The target was the Microcin J25-processing protein McjB C-terminal domain-containing protein from Cytophagia.

Target sequence: MKRLTLTQLKNICLSIRESIELNKSKTNLFKEFPQGCCRDASLIVGIILKKMGAIELVYCRRDFDLHYKSHAWLEYNSFIIDITADQFDTTIPNVIVSRTPIMPFHQKQHEEPLTFSIAGMDAIDLLKDMEIIEGALSPKFSS

Starting nanobody, numbered sequentially rather than by an antibody scheme: DVQLVESGGGLVQPGGSLRLSCAASESISNVSLLAWYRQGPGEQRELVAVIFLTGNSLYADSVKGRFTISRDNAKNMVYLLMSNLRPEDTAVYYCNRNGEEPWGQGTQVTVSS

Co-folded model of the target and the binder:
């Protein structure tokens, strides 16, 4: 069984990001996307990638000094996958899929297997928002 | 392809300073991410600093407050000003765009008493 390619990962992430942007006003957790959405966006990307056959997805996180803020992203097959990095500067690519870290915060402090339990107290809202976001995805993902 | 050529490395004592330069073969005015990486002996290459098209920058924790990245888009240059150097800063330093191939030969920085 083949792993997802760089091109497939980029296309999937671009479609997910487009769906979030178009529908964020209807959601509970993505109204200010990409601001404050790094965990939830990583979960949505990871769950959709699992449905497309990805295995060994890793949820990564790093805390920032002095601001009690954090950032989260995914790793898959040594790719860093991040669709919310542009919350820090609008000139940062809105989809990052790369085997080389291109941001200092992609030097992770914590990692764990991607599971839905990472959603914590937001689990119900995330399920509702995922239904909206997945429902609007491009048919380009049909197998 | 944009080629990036590093220079300005050398031998310095602990506490010293160096300025690294990176010359680009083409315009960097539209390059979103320009960065310095380093690789110590037997280590993996690590990101040191990144500068965005806006001029804002981010630093690895190990160098924050000691290193300054800058870009001069008119001259197609990226710089790394390193101060208060420590032996653990000894590495080959690389300039790169967007974390992509190709990588240059780098410039050696050696911090030794």
């Amino acid at each position: 069984m083949k792993r997802l390619t760089l091109t497939q990962l980029k296309n999937i992430c671009l479609s997910i990001r487009e769906s979030i942007e178009l529908n964020k006003s209807k959601t509970n957790l993505f109204k200010e996307f990409p601001q404050g959405c790094c965990r939830d966006a990583s979960l949505i990307v990871g769950i959709i990638l699992k449905k497309m056959g990805a295995i060994e997805l890793v949820y990564c996180r790093r805390d920032f000094d002095l601001h009690y803020k954090s950032h989260a992203w995914l790793e898959y097959n040594s790719f860093i996958i991040d669709i919310t990095a542009d919350q820090f500067d609008t000139t940062i690519p809105n989809v990052i899929v790369s085997r080389t870290p291109i941001m200092p915060f992609h030097q992770k402090q914590h990692e764990e297997p991607l599971t839905f339990s990472i959603a914590g107290m937001d689990a119900i809202d995330l399920l509702k928002d995922m239904e909206i976001i997945e429902g609007a995805l491009s048919p380009k993902f049909s197998s | 392809d944009v080629q990036l050529v590093e220079s300005g490395g050398g031998l310095v004592q602990p506490g010293g300073s160096l300025r690294l330069s990176c010359a680009a073969s083409e315009s960097i005015s539209n390059v979103s991410l320009l960065a310095w990486y380093r690789q110590g002996p037997g280590e993996q290459r690590e990101l040191v600093a990144v500068i965005f098209l806006t001029g804002n920058s981010l630093y690895a924790d190990s160098v924050k407050g000691r290193f300054t990245i800058s870009r001069d888009n008119a001259k197609n240059m990226v710089y790394l000003l390193m101060s208060n150097l420590r032996p653990e800063d000894t590495a080959v330093y690389y300039c790169n765009r967007n974390g992509e191939e190709p990588w240059g030969q780098g410039t050696q920085v050696t911090v030794s008493s």

All structures and effects described here are model predictions, untested by experiment.

The first design changed the nanobody by F52W/N98M/G99D. F52, in CDR2, had packed against target D89, I92 and M103, while in CDR3 N98 grazed target I102 and G99 grazed target T100 and I102. Predicted binding was greatly reduced. No reliable complex emerged; tryptophan may have been too bulky, but its effect could not be separated from the others.

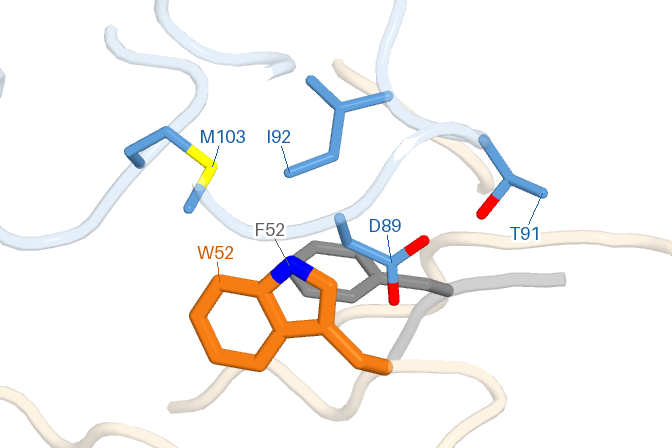
F52W beside target D89, I92 and M103, with the old side chain gray, the new one orange and the target blue. Throughout, dashed lines are the polar contacts of just the one model drawn; only those that persist from model to model count as bonds in the text.

Next came F52V/L53Y/N98I, which revisited two of those positions and replaced L53, a CDR2 residue resting on target T91. It scored far below the starting design. The nanobody could not be placed with confidence, leaving the responsible change unknown.

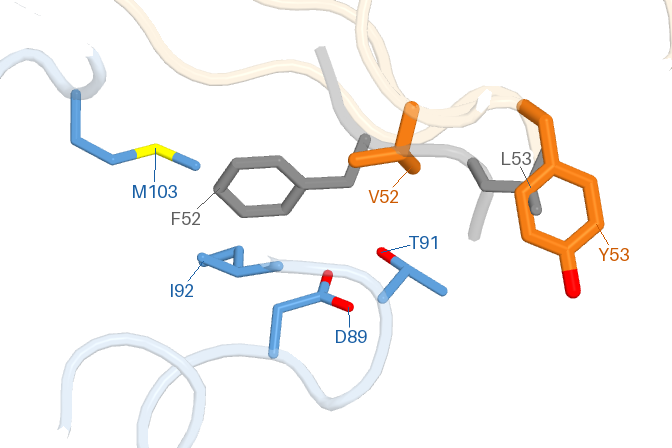
F52V and L53Y near target D89, T91, I92 and M103.

Y59K replaced a CDR2 tyrosine that only brushed target P104. Predicted binding improved, and this became the working design. Lysine touched the same proline just as lightly, so the contacts did not explain the gain.

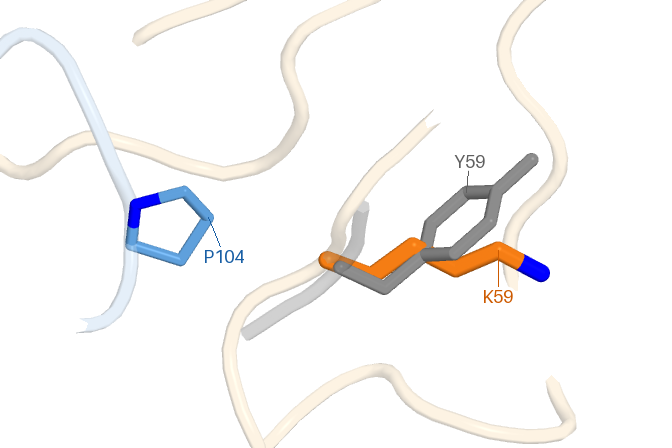
Y59K next to target P104.

L58W/K59F/G99Y introduced three aromatic side chains. L58, in CDR2, had lain against target P104 and F105, while K59 and G99 skimmed target P104 and T100, respectively. The result scored far below the working design, with no dependable binding geometry. The combined bulk may have been hard to accommodate.

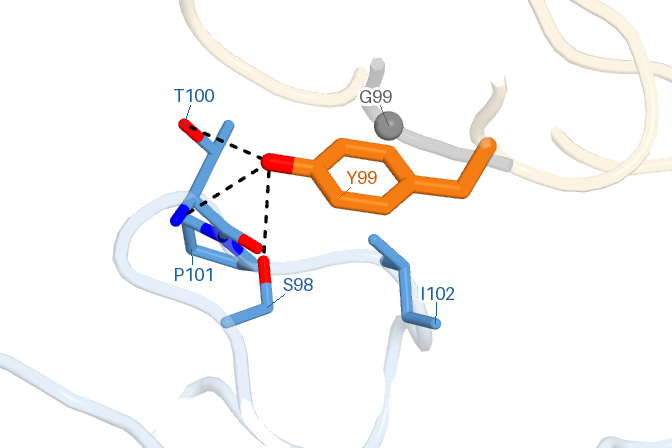
G99Y with target S98, T100, P101 and I102.

The single change L33F enlarged a CDR1 leucine seated against target P93, I102 and M103. Predicted binding was sharply reduced, and the model found no convincing complex. Phenylalanine generally suits such nonpolar partners, so the likelier problem was fitting its rigid ring among the neighboring side chains as they stood.

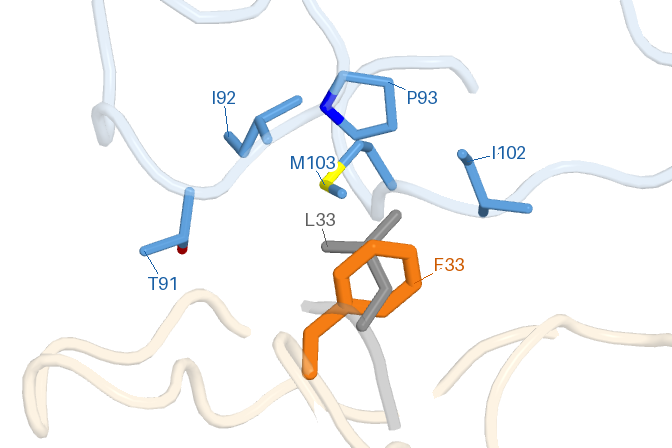
L33F among target P93, I102 and M103.

In S32H/V50S/N56F, the firmest contact at stake was that of CDR2 residue V50 with target P104. S32, in CDR1, had grazed target T91 and P93, and N56, in CDR2, only brushed target D89 in the working design. This combination scored far below it and had no reliable placement. Serine may have weakened nonpolar packing, or phenylalanine may have been a poor neighbor for the aspartate.

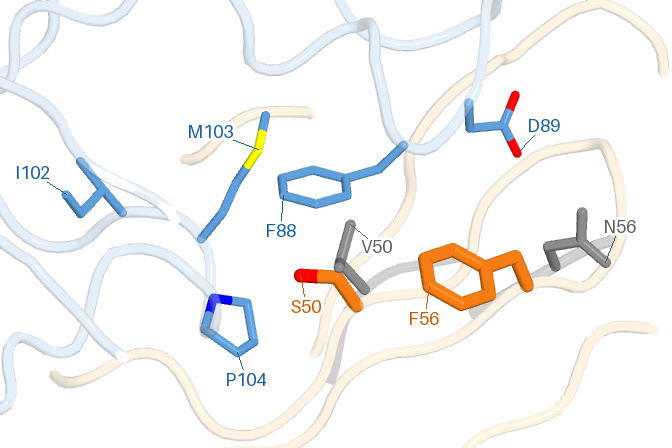
V50S and N56F near target F88, D89 and P104.

L58Y put tyrosine in place of the leucine lying on target P104 and F105. That alone greatly reduced predicted binding. No trustworthy complex was available, but the larger ring or its hydroxyl, which is costly to bury without a partner, may have fitted this nonpolar patch badly.

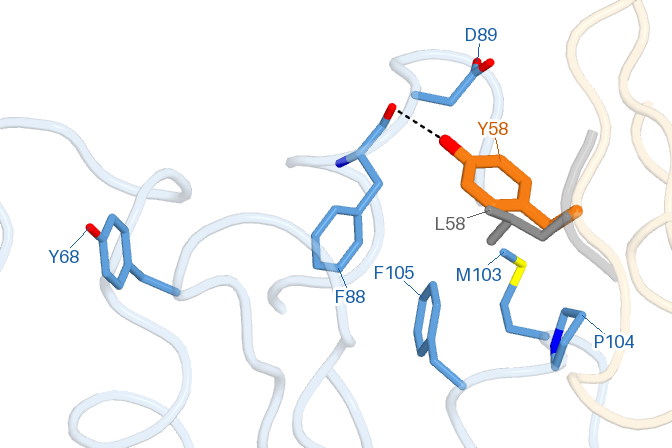
L58Y with target F88, M103, P104 and F105.

L33Y/F52S/K59R replaced both L33 and F52, which shared target M103 as a packing partner, along with the lysine near target P104. The design scored far below the working design, and its position on the target was uncertain. Bringing two hydroxyls to a largely hydrophobic surface was one plausible cause.

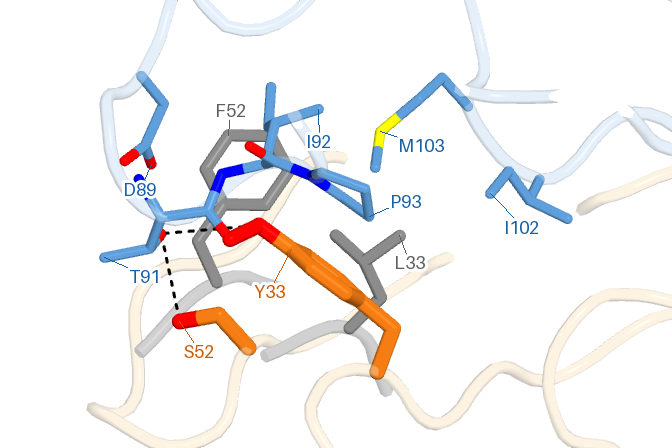
L33Y and F52S beside target I92, P93, I102 and M103.

L53V/K59F/G99R shortened the leucine on target T91 and altered two light contacts, with target P104 and T100. Predicted binding was strongly reduced, with no credible complex. Both designs containing K59F had now fared poorly, although neither tested it alone.

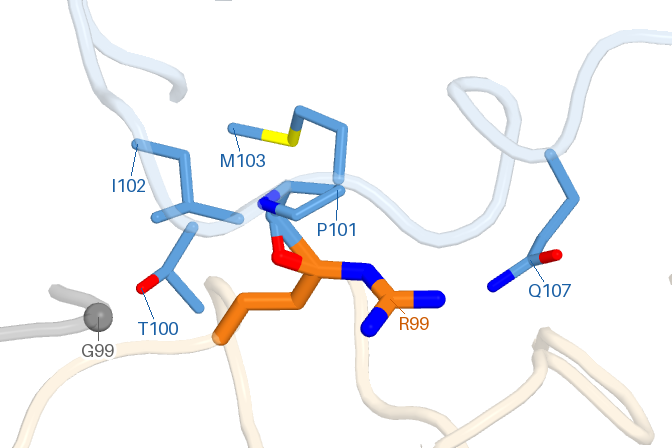
G99R near target T100, P101 and I102.

V50Y/F52N/L58M reworked three CDR2 residues that together covered target D89, I92, M103, P104 and F105. It scored far below the working design and could not be positioned reliably. Crowding by tyrosine or the loss of hydrophobic contact with asparagine could each have contributed.

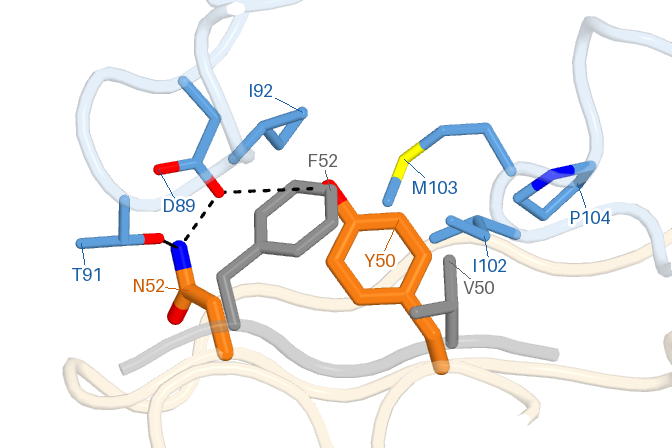
V50Y and F52N with target D89, I92, M103 and P104.

L58F returned to the leucine on target P104 and F105. Predicted binding was reduced, though less severely than with tyrosine. Phenylalanine kept both contacts and also reached target F88, so the contacts offered no reason for the decline. The comparison did suggest that tyrosine's hydroxyl had carried a cost of its own.

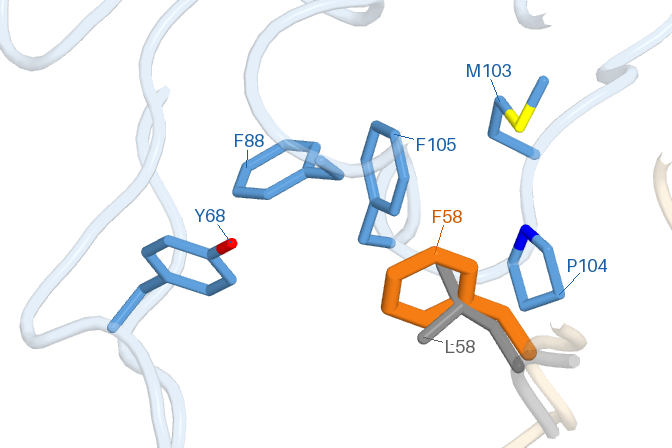
L58F beside target F88, P104 and F105.

S32G/T54N/L58F combined that change with two others. S32 had skimmed target T91 and P93, while T54, in CDR2, had hydrogen-bonded to target D89 and packed against it and target T91. The design scored below the working design. F58 lay on target M103, P104 and F105, but N54 merely grazed target D89. Binder L47 and V50 gained contacts with target P101 and M103, respectively, whereas binder L33 lost target P93 and M103, and binder L53 lost target T91. The missing hydrogen bond and lost packing may have outweighed the gains.

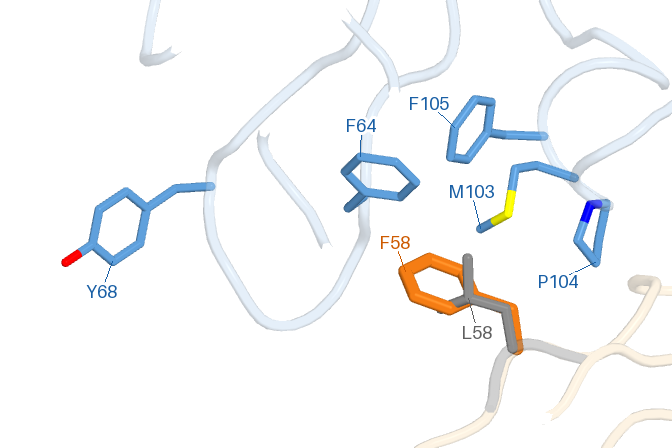
L58F with target Y68, M103, P104 and F105.

S32L/L33I/K59V exchanged the leucine on target P93, I102 and M103 for its isomer and made two lightly contacting positions hydrophobic. A large reduction in predicted binding followed, without a dependable complex. Isoleucine branches closer to the backbone and may have fitted differently, but the other changes could equally have been responsible.

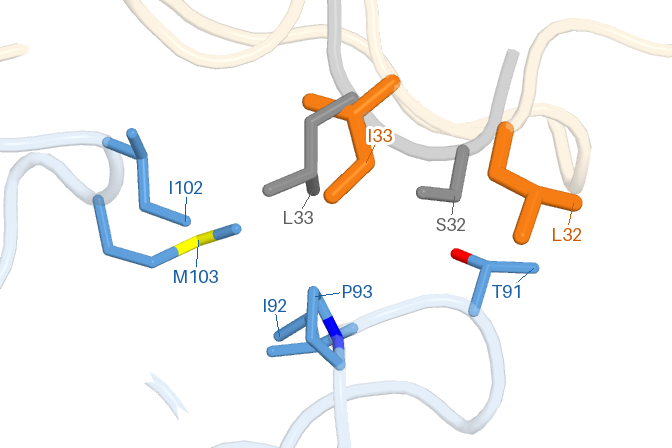
L33I and S32L near target T91, P93, I102 and M103.

S32A/T54S/N56R changed three residues facing the target loop from D89 to P93. T54 had supplied a hydrogen bond to target D89, while S32 and N56 made only glancing contact. Predicted binding improved, and all three changes joined Y59K in the working design. A32 packed against target P93. S54 kept the bond to target D89 and the packing on target T91, adding a backbone hydrogen bond with the latter. R56 formed a salt bridge with target D89 and a hydrogen bond to the backbone of target F88, and binder G99 gained a backbone hydrogen bond with target T100. This richer polar network probably helped, though no single change could be credited.

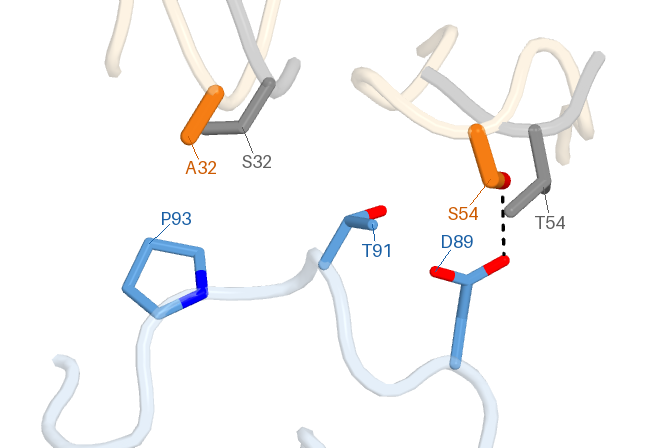
T54S and S32A beside target D89, T91 and P93.

F52W was then made alone, replacing the ring on target D89, I92 and M103. It scored far below the new working design and gave no reliable complex. This time tryptophan itself accounted for the loss, probably because its double ring exceeded the available space.

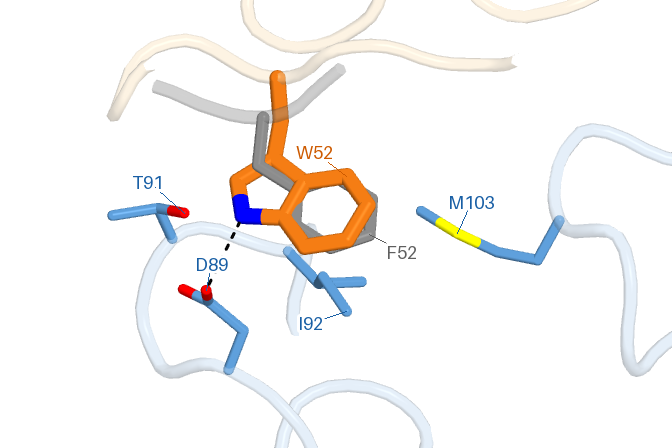
F52W among target D89, T91, I92 and M103.

A32I/F52H/K59W replaced the same phenylalanine, the alanine on target P93 and the lysine brushing target P104. Predicted binding was heavily reduced, and the binding geometry was unresolved. Added bulk at binder positions 32 and 59, or a more polar ring at 52, might have been the cause.

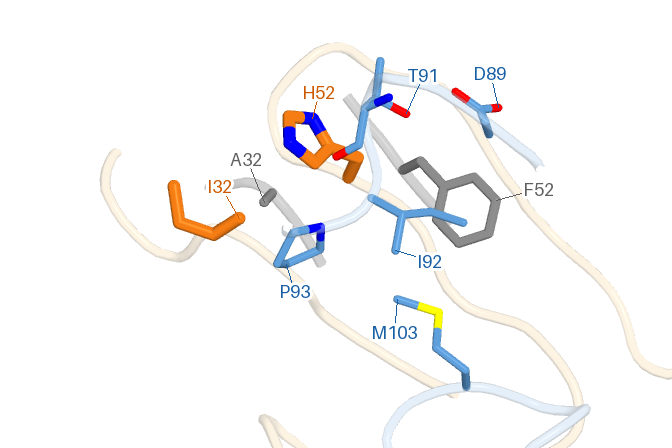
F52H and A32I near target D89, I92, P93 and M103.

L33F/F52V/L58F redistributed hydrophobic bulk. L33 had touched target P93, I102 and M103; F52, target D89, I92 and M103; and L58, target P104 and F105. The design scored above the working design and replaced it. F33 retained the leucine's partners and added target I92 and I96. V52 held target D89 and I92 but gave up target M103, which binder V50 now reached, and F58 lay against target F88, I92, M103 and P104. Binder D61 also came near the like-charged target D65, a possible cost. Since L33F and L58F had each reduced predicted binding alone, the smaller valine plausibly made room for the rings. That remained an inference, as those single changes had been tested before S32A/T54S/N56R was adopted.

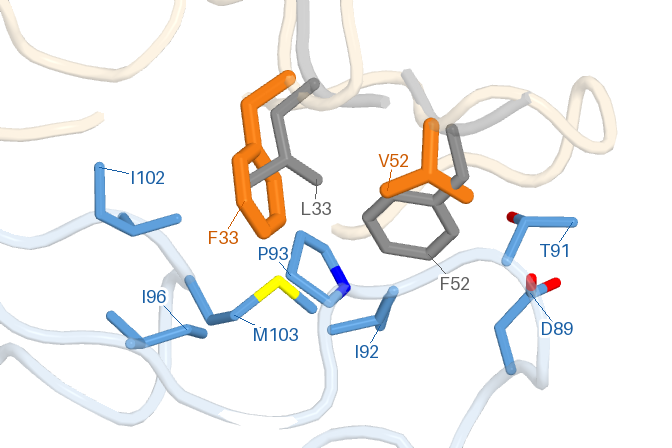
L33F and F52V with target I92, P93, I96, I102 and M103.

This design, S32A/L33F/F52V/T54S/N56R/L58F/Y59K, was the best overall and scored far above the start, with a confidently predicted interface.

Final sequence: DVQLVESGGGLVQPGGSLRLSCAASESISNVAFLAWYRQGPGEQRELVAVIVLSGRSFKADSVKGRFTISRDNAKNMVYLLMSNLRPEDTAVYYCNRNGEEPWGQGTQVTVSS

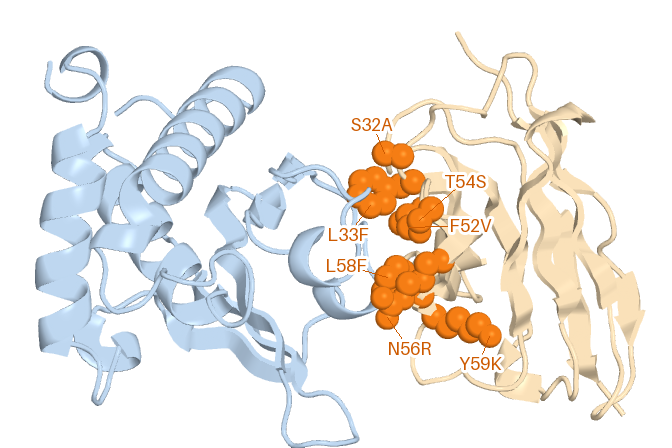
The whole final complex, with the target pale blue, the binder pale orange and side chains that differ from the start as orange spheres.

The predictions favored a binder that covered the target's nonpolar I92, P93, I96, I102, M103 and P104 with hydrophobic side chains sized as a group: phenylalanines at 33 and 58 alongside valines at 50 and 52, with a small alanine at 32. Along target F88, D89 and T91, they favored a small hydroxyl-bearing residue at binder position 54, with leucine retained at 53 and arginine at 56. That arginine kept its hydrogen bond to the target backbone in the final model, though not its salt bridge. Lysine was preferred to tyrosine at binder position 59, for no evident structural reason.

The unchanged framework also carried the modelled interface: Y37 and W103 lay on target T100, Y37 bonded to the backbone of target P101, L47 covered target I102 to P104, and D61 paired with target R62. The predictions disfavored tryptophan at binder position 52, tyrosine at 58, and phenylalanine added alone at 33 or 58 while F52 remained. Designs with polar residues at 50 or 52, or larger replacements for G99, also scored poorly, although those changes were only tried in combination.